Designing a nanobody against a PilZ domain protein

The target is a PilZ domain-containing protein, from a bacterial family known for sensing the messenger cyclic di-GMP. The site considered here combines strands, loops and a short helical turn.

Target sequence: MPPSHQPERRSQPRPAVQKNAFILVGDNTGIPCIVRNIHSGGAELNVAAETELPVRFLLHVPSDGLAYRIVVCWRKSERVGVEFKSSEPWQE

Starting binder, a nanobody of 114 residues: QVQLVESGGGLVQAEGSLRLSCLVSGDTSSAYSMGWYRQAPGKQREFVARIYDDSYLRYADSVRGRFTISKDNSKKTLYLQMGSLQPEDTAVYYCRLGVRRAYWGQGTQVTVSS

Computed backbone of the complex, before any changes:
Amino acid sequence: MPPSHQPERRSQPRPAVQKNAFILVGDNTGIPCIVRNIHSGGAELNVAAETELPVRFLLHVPSDGLAYRIVVCWRKSERVGVEFKSSEPWQE
Amino acid sequence: QVQLVESGGGLVQAEGSLRLSCLVSGDTSSAYSMGWYRQAPGKQREFVARIYDDSYLRYADSVRGRFTISKDNSKKTLYLQMGSLQPEDTAVYYCRLGVRRAYWGQGTQVTVSS
Repeated sequence: MPPSHQPERRSQPRPAVQKNAFILVGDNTGIPCIVRNIHSGGAELNVAAETELPVRFLLHVPSDGLAYRIVVCWRKSERVGVEFKSSEPWQE
Repeated sequence: QVQLVESGGGLVQAEGSLRLSCLVSGDTSSAYSMGWYRQAPGKQREFVARIYDDSYLRYADSVRGRFTISKDNSKKTLYLQMGSLQPEDTAVYYCRLGVRRAYWGQGTQVTVSS
């Protein structure tokens, strides 16, 4: 009997993958958000629905040690789809 | 205009403890992040700990488990509780506010004797 498919790791992601992040505006201001569904080319962000966002911004993800240059692809209320144009180490 | 004033430094023996304070005054609408850095003689300033908007903390590997960053918004004060101090922790400790345009305090000396 062959196994039906891959081990259950793919079918049962235990924790919801989410990361704290900050949308950088101006010199000292960061808008908090949650990064969901991150992949090599982009991510989905959860941001307060009333927050106005520029089309392009820098996104700091402390757990990655990176800042991403972002282009907004779509927005539906608090959900924002973004594309990563580049990334750079973010020194703390 | 923002001012940061560190205090609590001093001379302490190895394995001792100190608590540093950073009093923040002025227009501090940037609650994005605050942190501690340190600079030992002859070395570049290095990251120690940072707190983001109440909920996320980061520590340098060299201090993880020994140092605790916290803040008290009602007192506009950032803290660094330093435990299990070693001579390698000897440095001037600086409080920092902001990300791109940072505000820095003048620093407080911590000296750990063996």

Numbering runs sequentially along each chain, without an antibody scheme. Every structure and outcome here is computed from modelled interfaces, and none is measured. Each variant is compared with the working design, the best so far, which at first is the starting nanobody.

Suppose Y32R is introduced into the binder's CDR1. What happens to binding? Prediction: it weakens. An aromatic ring gives way to a flexible, positive side chain, but neither design settles into a reliable pose, so contacts cannot explain the difference.

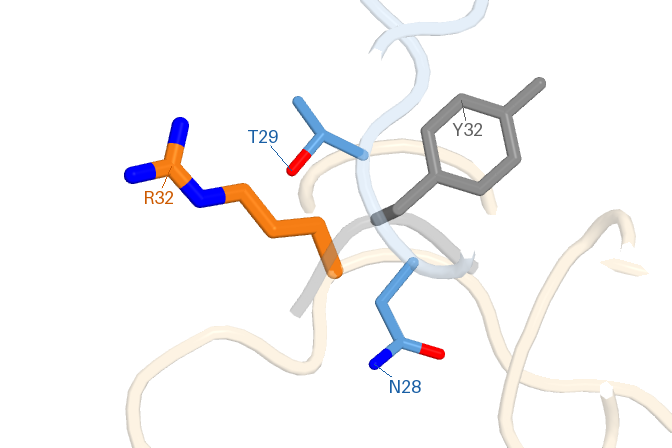
Y32R near target Asn28 and Thr29, with the old side chain in gray, the new one in orange and target residues in blue. Here and below, any dashes link polar atoms that lie close in one sampled model; some don't hold up in repeat predictions, and the text doesn't count them.

How does G98L, in CDR3, change engagement with the target? Prediction: it weakens engagement. Leucine adds bulk and restricts the backbone where glycine allows freedom. That may be the cost, though the placement remains too uncertain to tell.

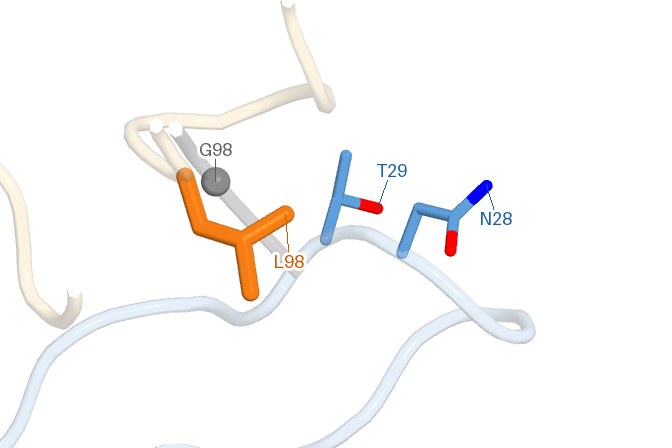
G98L near target Asn28 and Thr29.

Is the CDR1 pair S30V and Y32I bad news for binding? Prediction: yes, binding suffers. Two hydroxyl-bearing residues become branched and hydrophobic, still without a dependable pose to interpret.

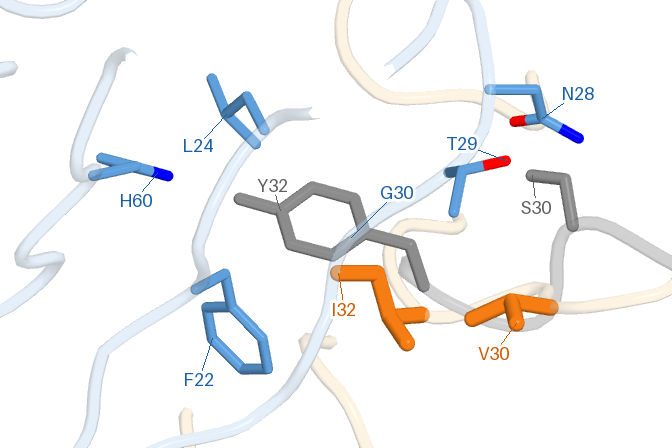
S30V and Y32I with target Phe22, Leu24, Asn28, Thr29, Gly30 and His60.

Suppose R50Y and Y56I enter CDR2 together. What follows? Prediction: binding probably weakens. The pair removes a positive charge and relocates an aromatic ring. The model again cannot place the binder with confidence, so the starting sequence stays.

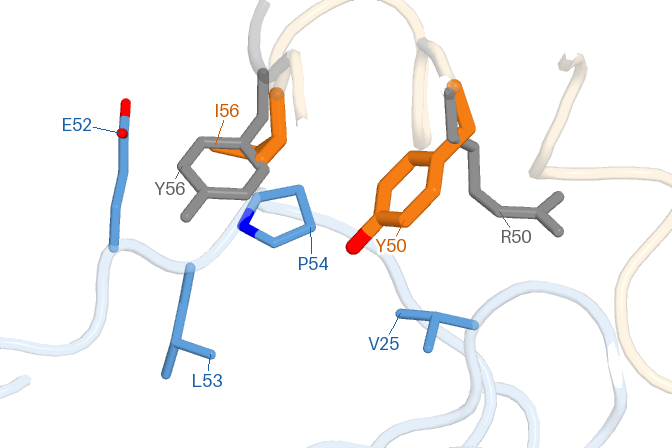
R50Y and Y56I with target Val25, Glu52, Leu53 and Pro54.

How does D54N, in CDR2, affect engagement? Prediction: it strengthens engagement. A credible pose appears, in which binder Asn54 hydrogen bonds to target Asn20 and rests against target Phe22 and Pro32. Asparagine is about the size of aspartate but is neutral and can donate hydrogen bonds, which plausibly suits this partly nonpolar strand surface. The variant becomes the working design.

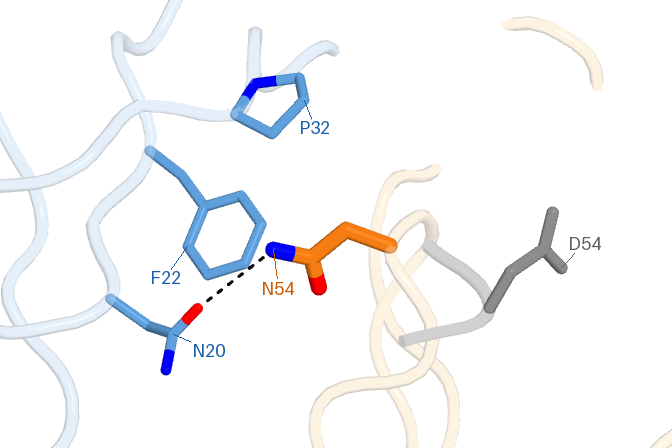
D54N with target Asn20, Phe22 and Pro32.

Are A31I in CDR1 and A102P in CDR3 bad news? Prediction: no, binding rises sharply. Binder Ile31 packs against target Asn28, which alanine only grazes, while Pro102 goes from no steady contact to brushing the same residue. Binder Ser30 now meets target Thr29, and binder Arg100 gains backbone hydrogen bonds with target Asp27 and Asn28.

Isoleucine may fill space while proline steadies CDR3, but their shares cannot be separated. Both are carried forward.

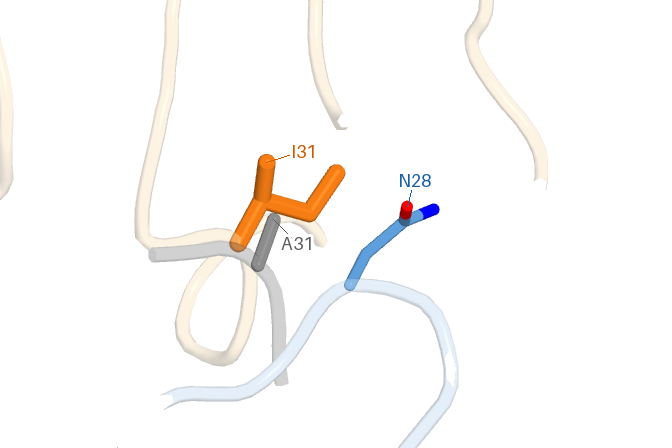
A31I beside target Asn28.

Suppose CDR2 takes Y52V and N54M. What happens? Prediction: binding likely falls steeply. The pose becomes unreliable. In the working design, binder Tyr52 lies against target Phe22 and Pro62, and Asn54 bonds to target Asn20. Valine lacks the ring's reach and methionine lacks the amide, so either could be responsible.

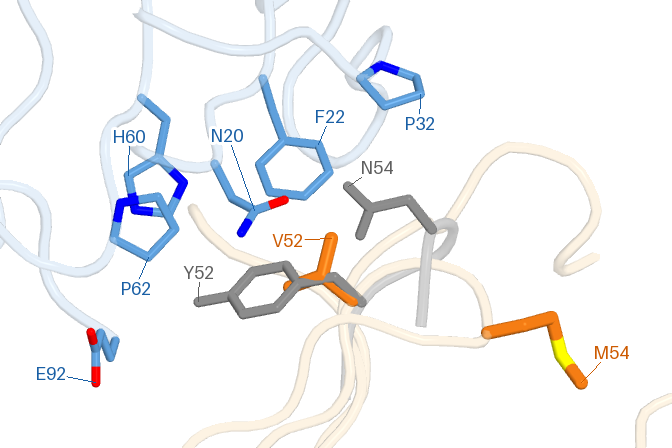
Y52V and N54M with target Asn20, Phe22, Pro32, His60, Pro62 and Glu92.

How do Y32N in CDR1 and Y56N in CDR2 change engagement? Prediction: they weaken it greatly. Binder Tyr32 normally touches target Phe22, Leu24, Asn28, Thr29, Gly30 and His60, hydrogen bonding to His60 and, backbone to backbone, to Asn28. Binder Tyr56 covers target Asn20 and Pro62. With both rings gone, no trustworthy pose remains, probably because small amides cannot cover so much surface.

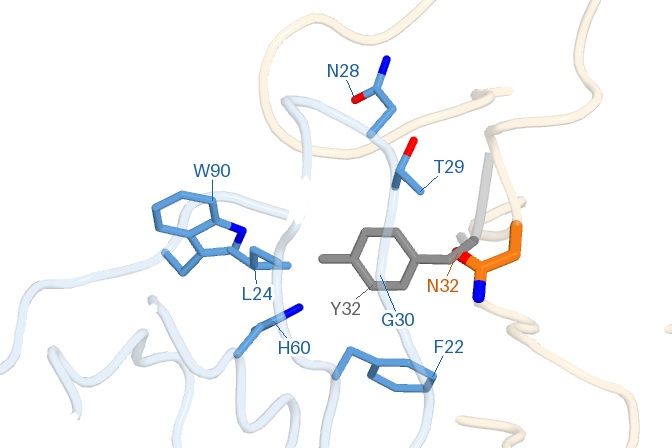
Y32N with target Phe22, Leu24, Asn28, Thr29, Gly30, His60 and Trp90.

Do S30Q in CDR1 and R58Y in CDR2 spell trouble? Prediction: yes, binding suffers badly. Locally, little changes: Gln30 keeps serine's packing and backbone hydrogen bond with target Thr29, and Tyr58 touches target Pro62 as arginine does. However, binder Asn54 loses its hold on target Asn20, Phe22 and Pro32. New contacts from binder Tyr52 and Tyr56 apparently do not compensate.

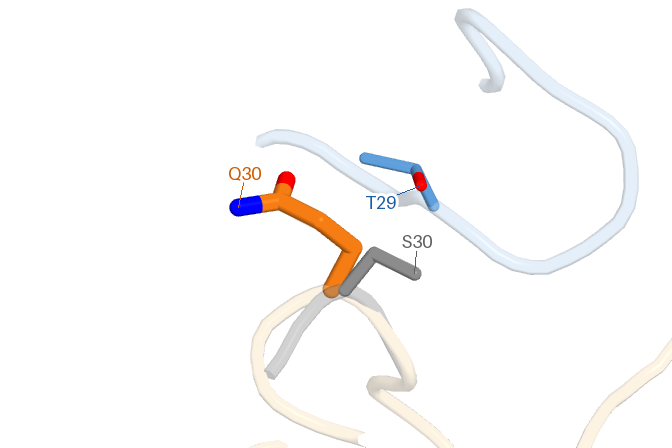
S30Q beside target Thr29.

Suppose R58Y is introduced alone. What happens to binding? Prediction: it probably weakens. Tyr58 adds hydrogen bonds to the backbone of target Pro62 and Ser63, and other contacts form elsewhere. Yet binder Asn54 lets go of target Asn20 and Phe22, and framework Tyr37 loses its bond to the backbone of target Glu92. The milder decline suggests that S30Q adds a cost of its own in the pair.

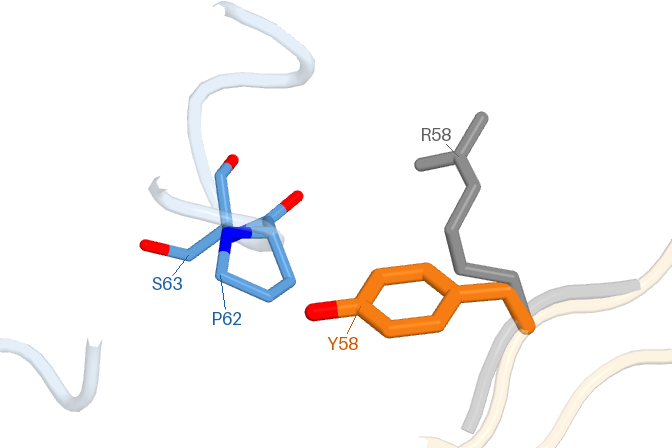
R58Y with target Pro62 and Ser63.

How do S30D and Y32K, both in CDR1, alter engagement? Prediction: they weaken it severely. Asp30 loses serine's contact with target Thr29 and only skims Asn28, while Lys32 retains just Asn28 from tyrosine's broad footprint. The binder shifts, breaking the bond between its Asn54 and target Asn20. Two new charges likely make a poor match for this uncharged patch.

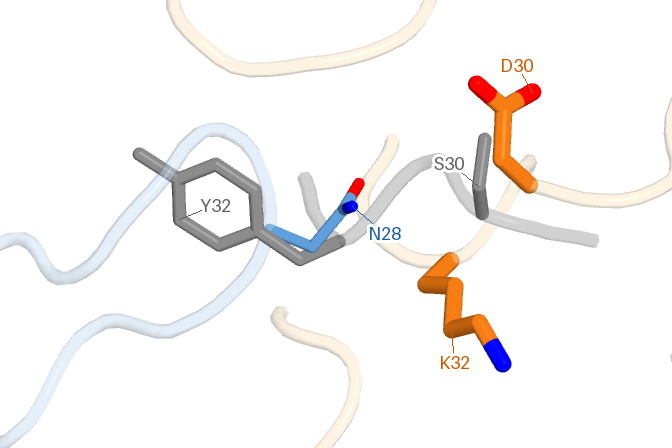
S30D and Y32K beside target Asn28.

Is R96Y, at the base of CDR3, bad news? Prediction: yes, binding drops steeply. Binder Arg96 packs against target Glu92 and hydrogen bonds to its backbone, whereas tyrosine hardly reaches it. Binder Asn54 also slips off target Pro32. A rigid, neutral ring may be a poor fit beside the acidic end of the target chain.

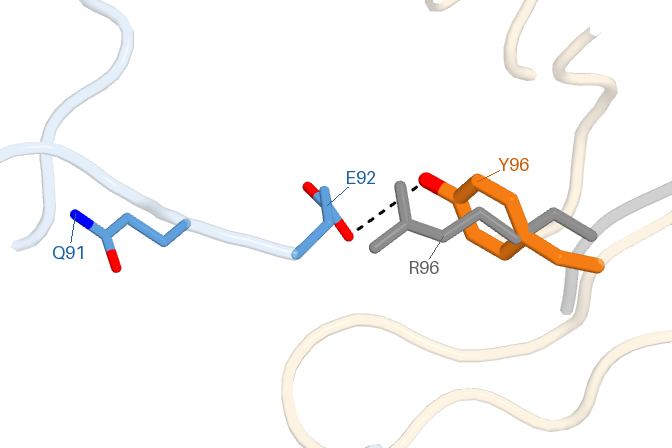
R96Y with target Gln91 and Glu92.

Suppose the binder receives D53T in CDR2 and R96K in CDR3. What follows? Prediction: binding likely improves. Thr53 lightly touches target Phe22, where aspartate has no steady contact. Lys96 gives up arginine's hydrogen bond and only brushes target Glu92, but binder Val99 now packs there.

Since tyrosine also loses that bond and fares far worse, positive charge or flexibility at 96 may matter more than direct contact. Removing the negative charge at 53 could also help. Neither substitution is isolated, and both join the working design.

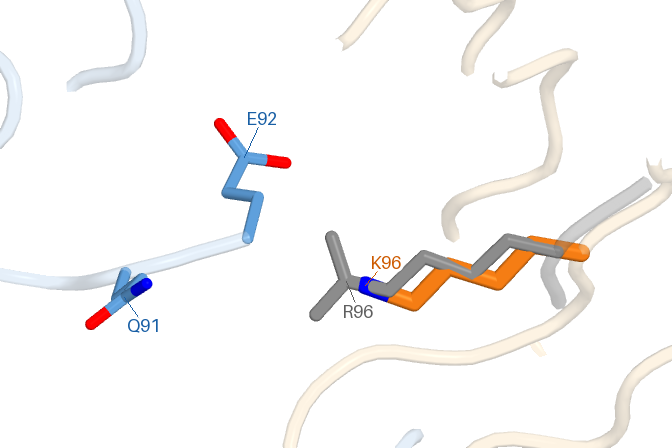
R96K with target Gln91 and Glu92.

How do I31V in CDR1 and R50N in CDR2 change engagement? Prediction: they weaken it. Valine still packs against target Asn28, but the short, neutral Asn50 loses arginine's salt bridge and packing with target Glu92. Binder Arg58 picks up a salt bridge to that glutamate, seemingly without making up the loss.

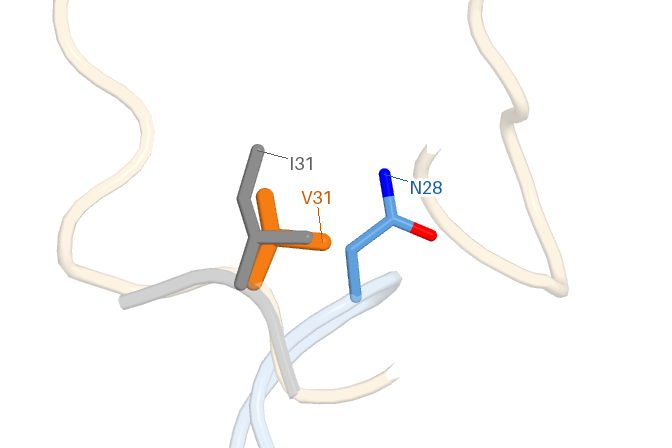
I31V beside target Asn28.

Are I31Q in CDR1 and N54H in CDR2 bad for binding? Prediction: yes, binding suffers. Gln31 keeps the packing against target Asn28 and adds a hydrogen bond. His54, however, touches only target Pro32, giving up Asn20 and Phe22. Its larger ring may not fit where the amide does.

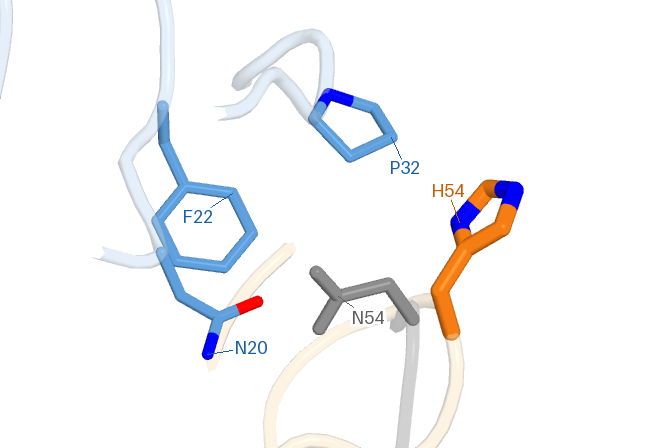
N54H with target Asn20, Phe22 and Pro32.

Suppose N54D restores the original aspartate in CDR2. What happens? Prediction: binding probably weakens. The position loses all steady contact with target Asn20, Phe22 and Pro32. This single reversal supports the idea that a neutral amide suits the spot better than a negative charge.

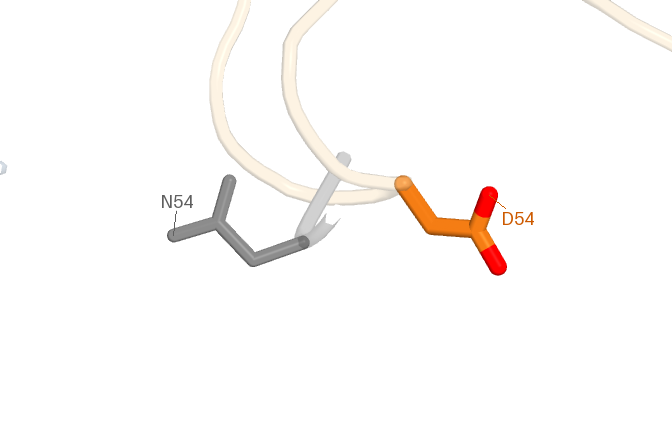
N54D, with no target residue close enough to be drawn.

How does R58Y affect engagement now that the binder carries Thr53 and Lys96? Prediction: it weakens engagement. Binder Arg58 rests against target Pro62, while tyrosine here makes no lasting contact. The substitution loses in both backgrounds, hinting that arginine's flexibility or charge suits this position.

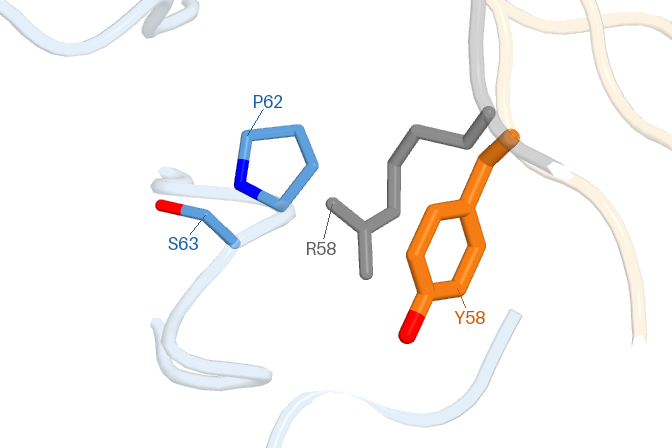
R58Y with target Pro62 and Ser63.

Is I31Q in CDR1 with R58I in CDR2 bad news? Prediction: yes, binding declines. Gln31 again adds a hydrogen bond to target Asn28, and Ile58 preserves contact with target Pro62. But binder Arg100 loses its backbone pairing with target Asp27, so the local gain may come at the expense of CDR3.

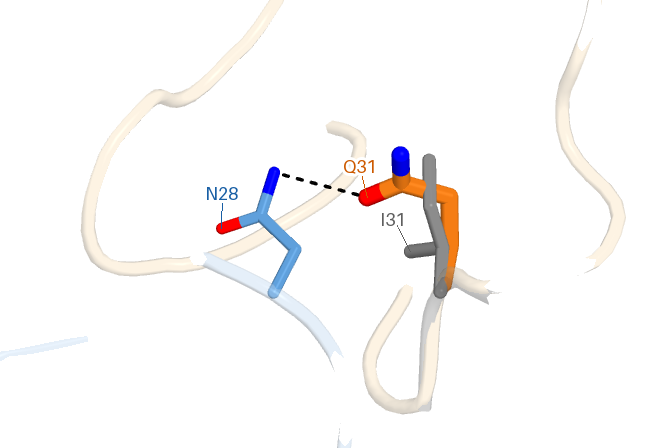
I31Q beside target Asn28.

Suppose I31V in CDR1 is combined with R101G in CDR3. What happens? Prediction: binding likely weakens. Valine keeps its contact with target Asn28. Glycine loses Arg101's salt bridge and packing with target Asp27, plus its backbone hydrogen bond to Asn28. Binder Arg50 also releases target Glu92. The lost charge pairs are a plausible cause, though valine may contribute.

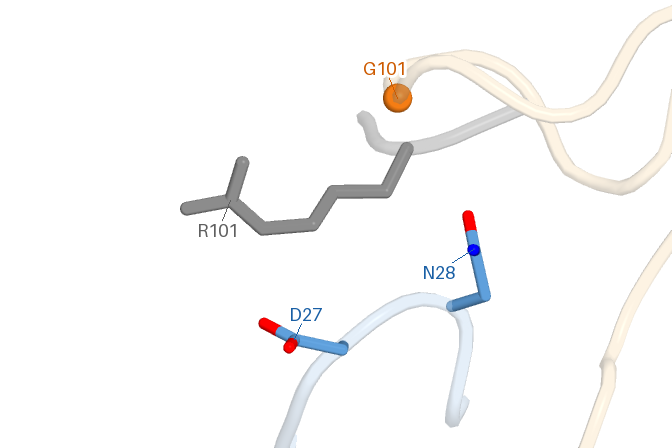
R101G with target Asp27 and Asn28.

The best design overall carries A31I, D53T, D54N, R96K and A102P. Its modelled interface is confident, and its predicted binding is far better than that of the start.

Final sequence: QVQLVESGGGLVQAEGSLRLSCLVSGDTSSIYSMGWYRQAPGKQREFVARIYTNSYLRYADSVRGRFTISKDNSKKTLYLQMGSLQPEDTAVYYCKLGVRRPYWGQGTQVTVSS

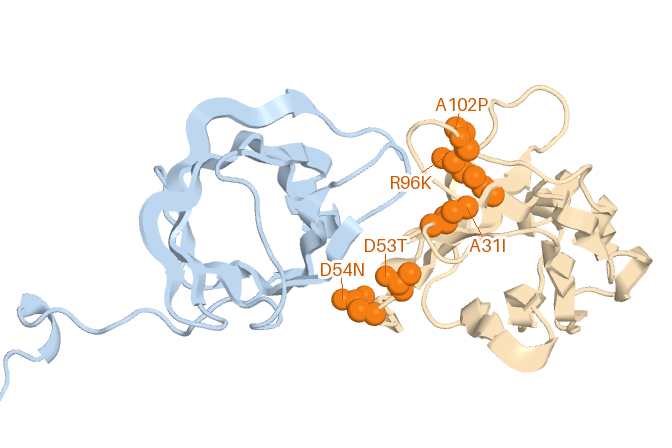
The final complex, with the target in pale blue, the binder in pale orange and side chains that differ from the start as orange spheres.

On the target's strand surface, the predictions favor aromatic cover and a small neutral amide. Binder Tyr32 spans target Phe22, Leu24 and His60, while Tyr52 and Tyr56 meet target Pro62, with Arg58 alongside. Binder Asn54, bonded to target Asn20, has the clearest support, having been changed alone in both directions.

At the target loop from Asp27 to Thr29, they favor a small serine at binder position 30, isoleucine at 31, and CDR3 backbone hydrogen bonds from Val99, Arg100 and Arg101, with proline at 102. Target Trp90 offers packing to binder Val99 and Arg100. The acidic residues call for positive partners: binder Arg101 for target Asp27, and binder Arg50 for target Glu92, with Lys96 nearby and hydrogen bonds from Tyr37 and Tyr52.

The predictions disfavor aspartate at binder position 54, tyrosine at 58 or 96, and, on evidence mostly from paired substitutions, removing the interface tyrosines or salt bridges. An added hydrogen bond is not enough reason to keep a substitution when established contacts loosen elsewhere.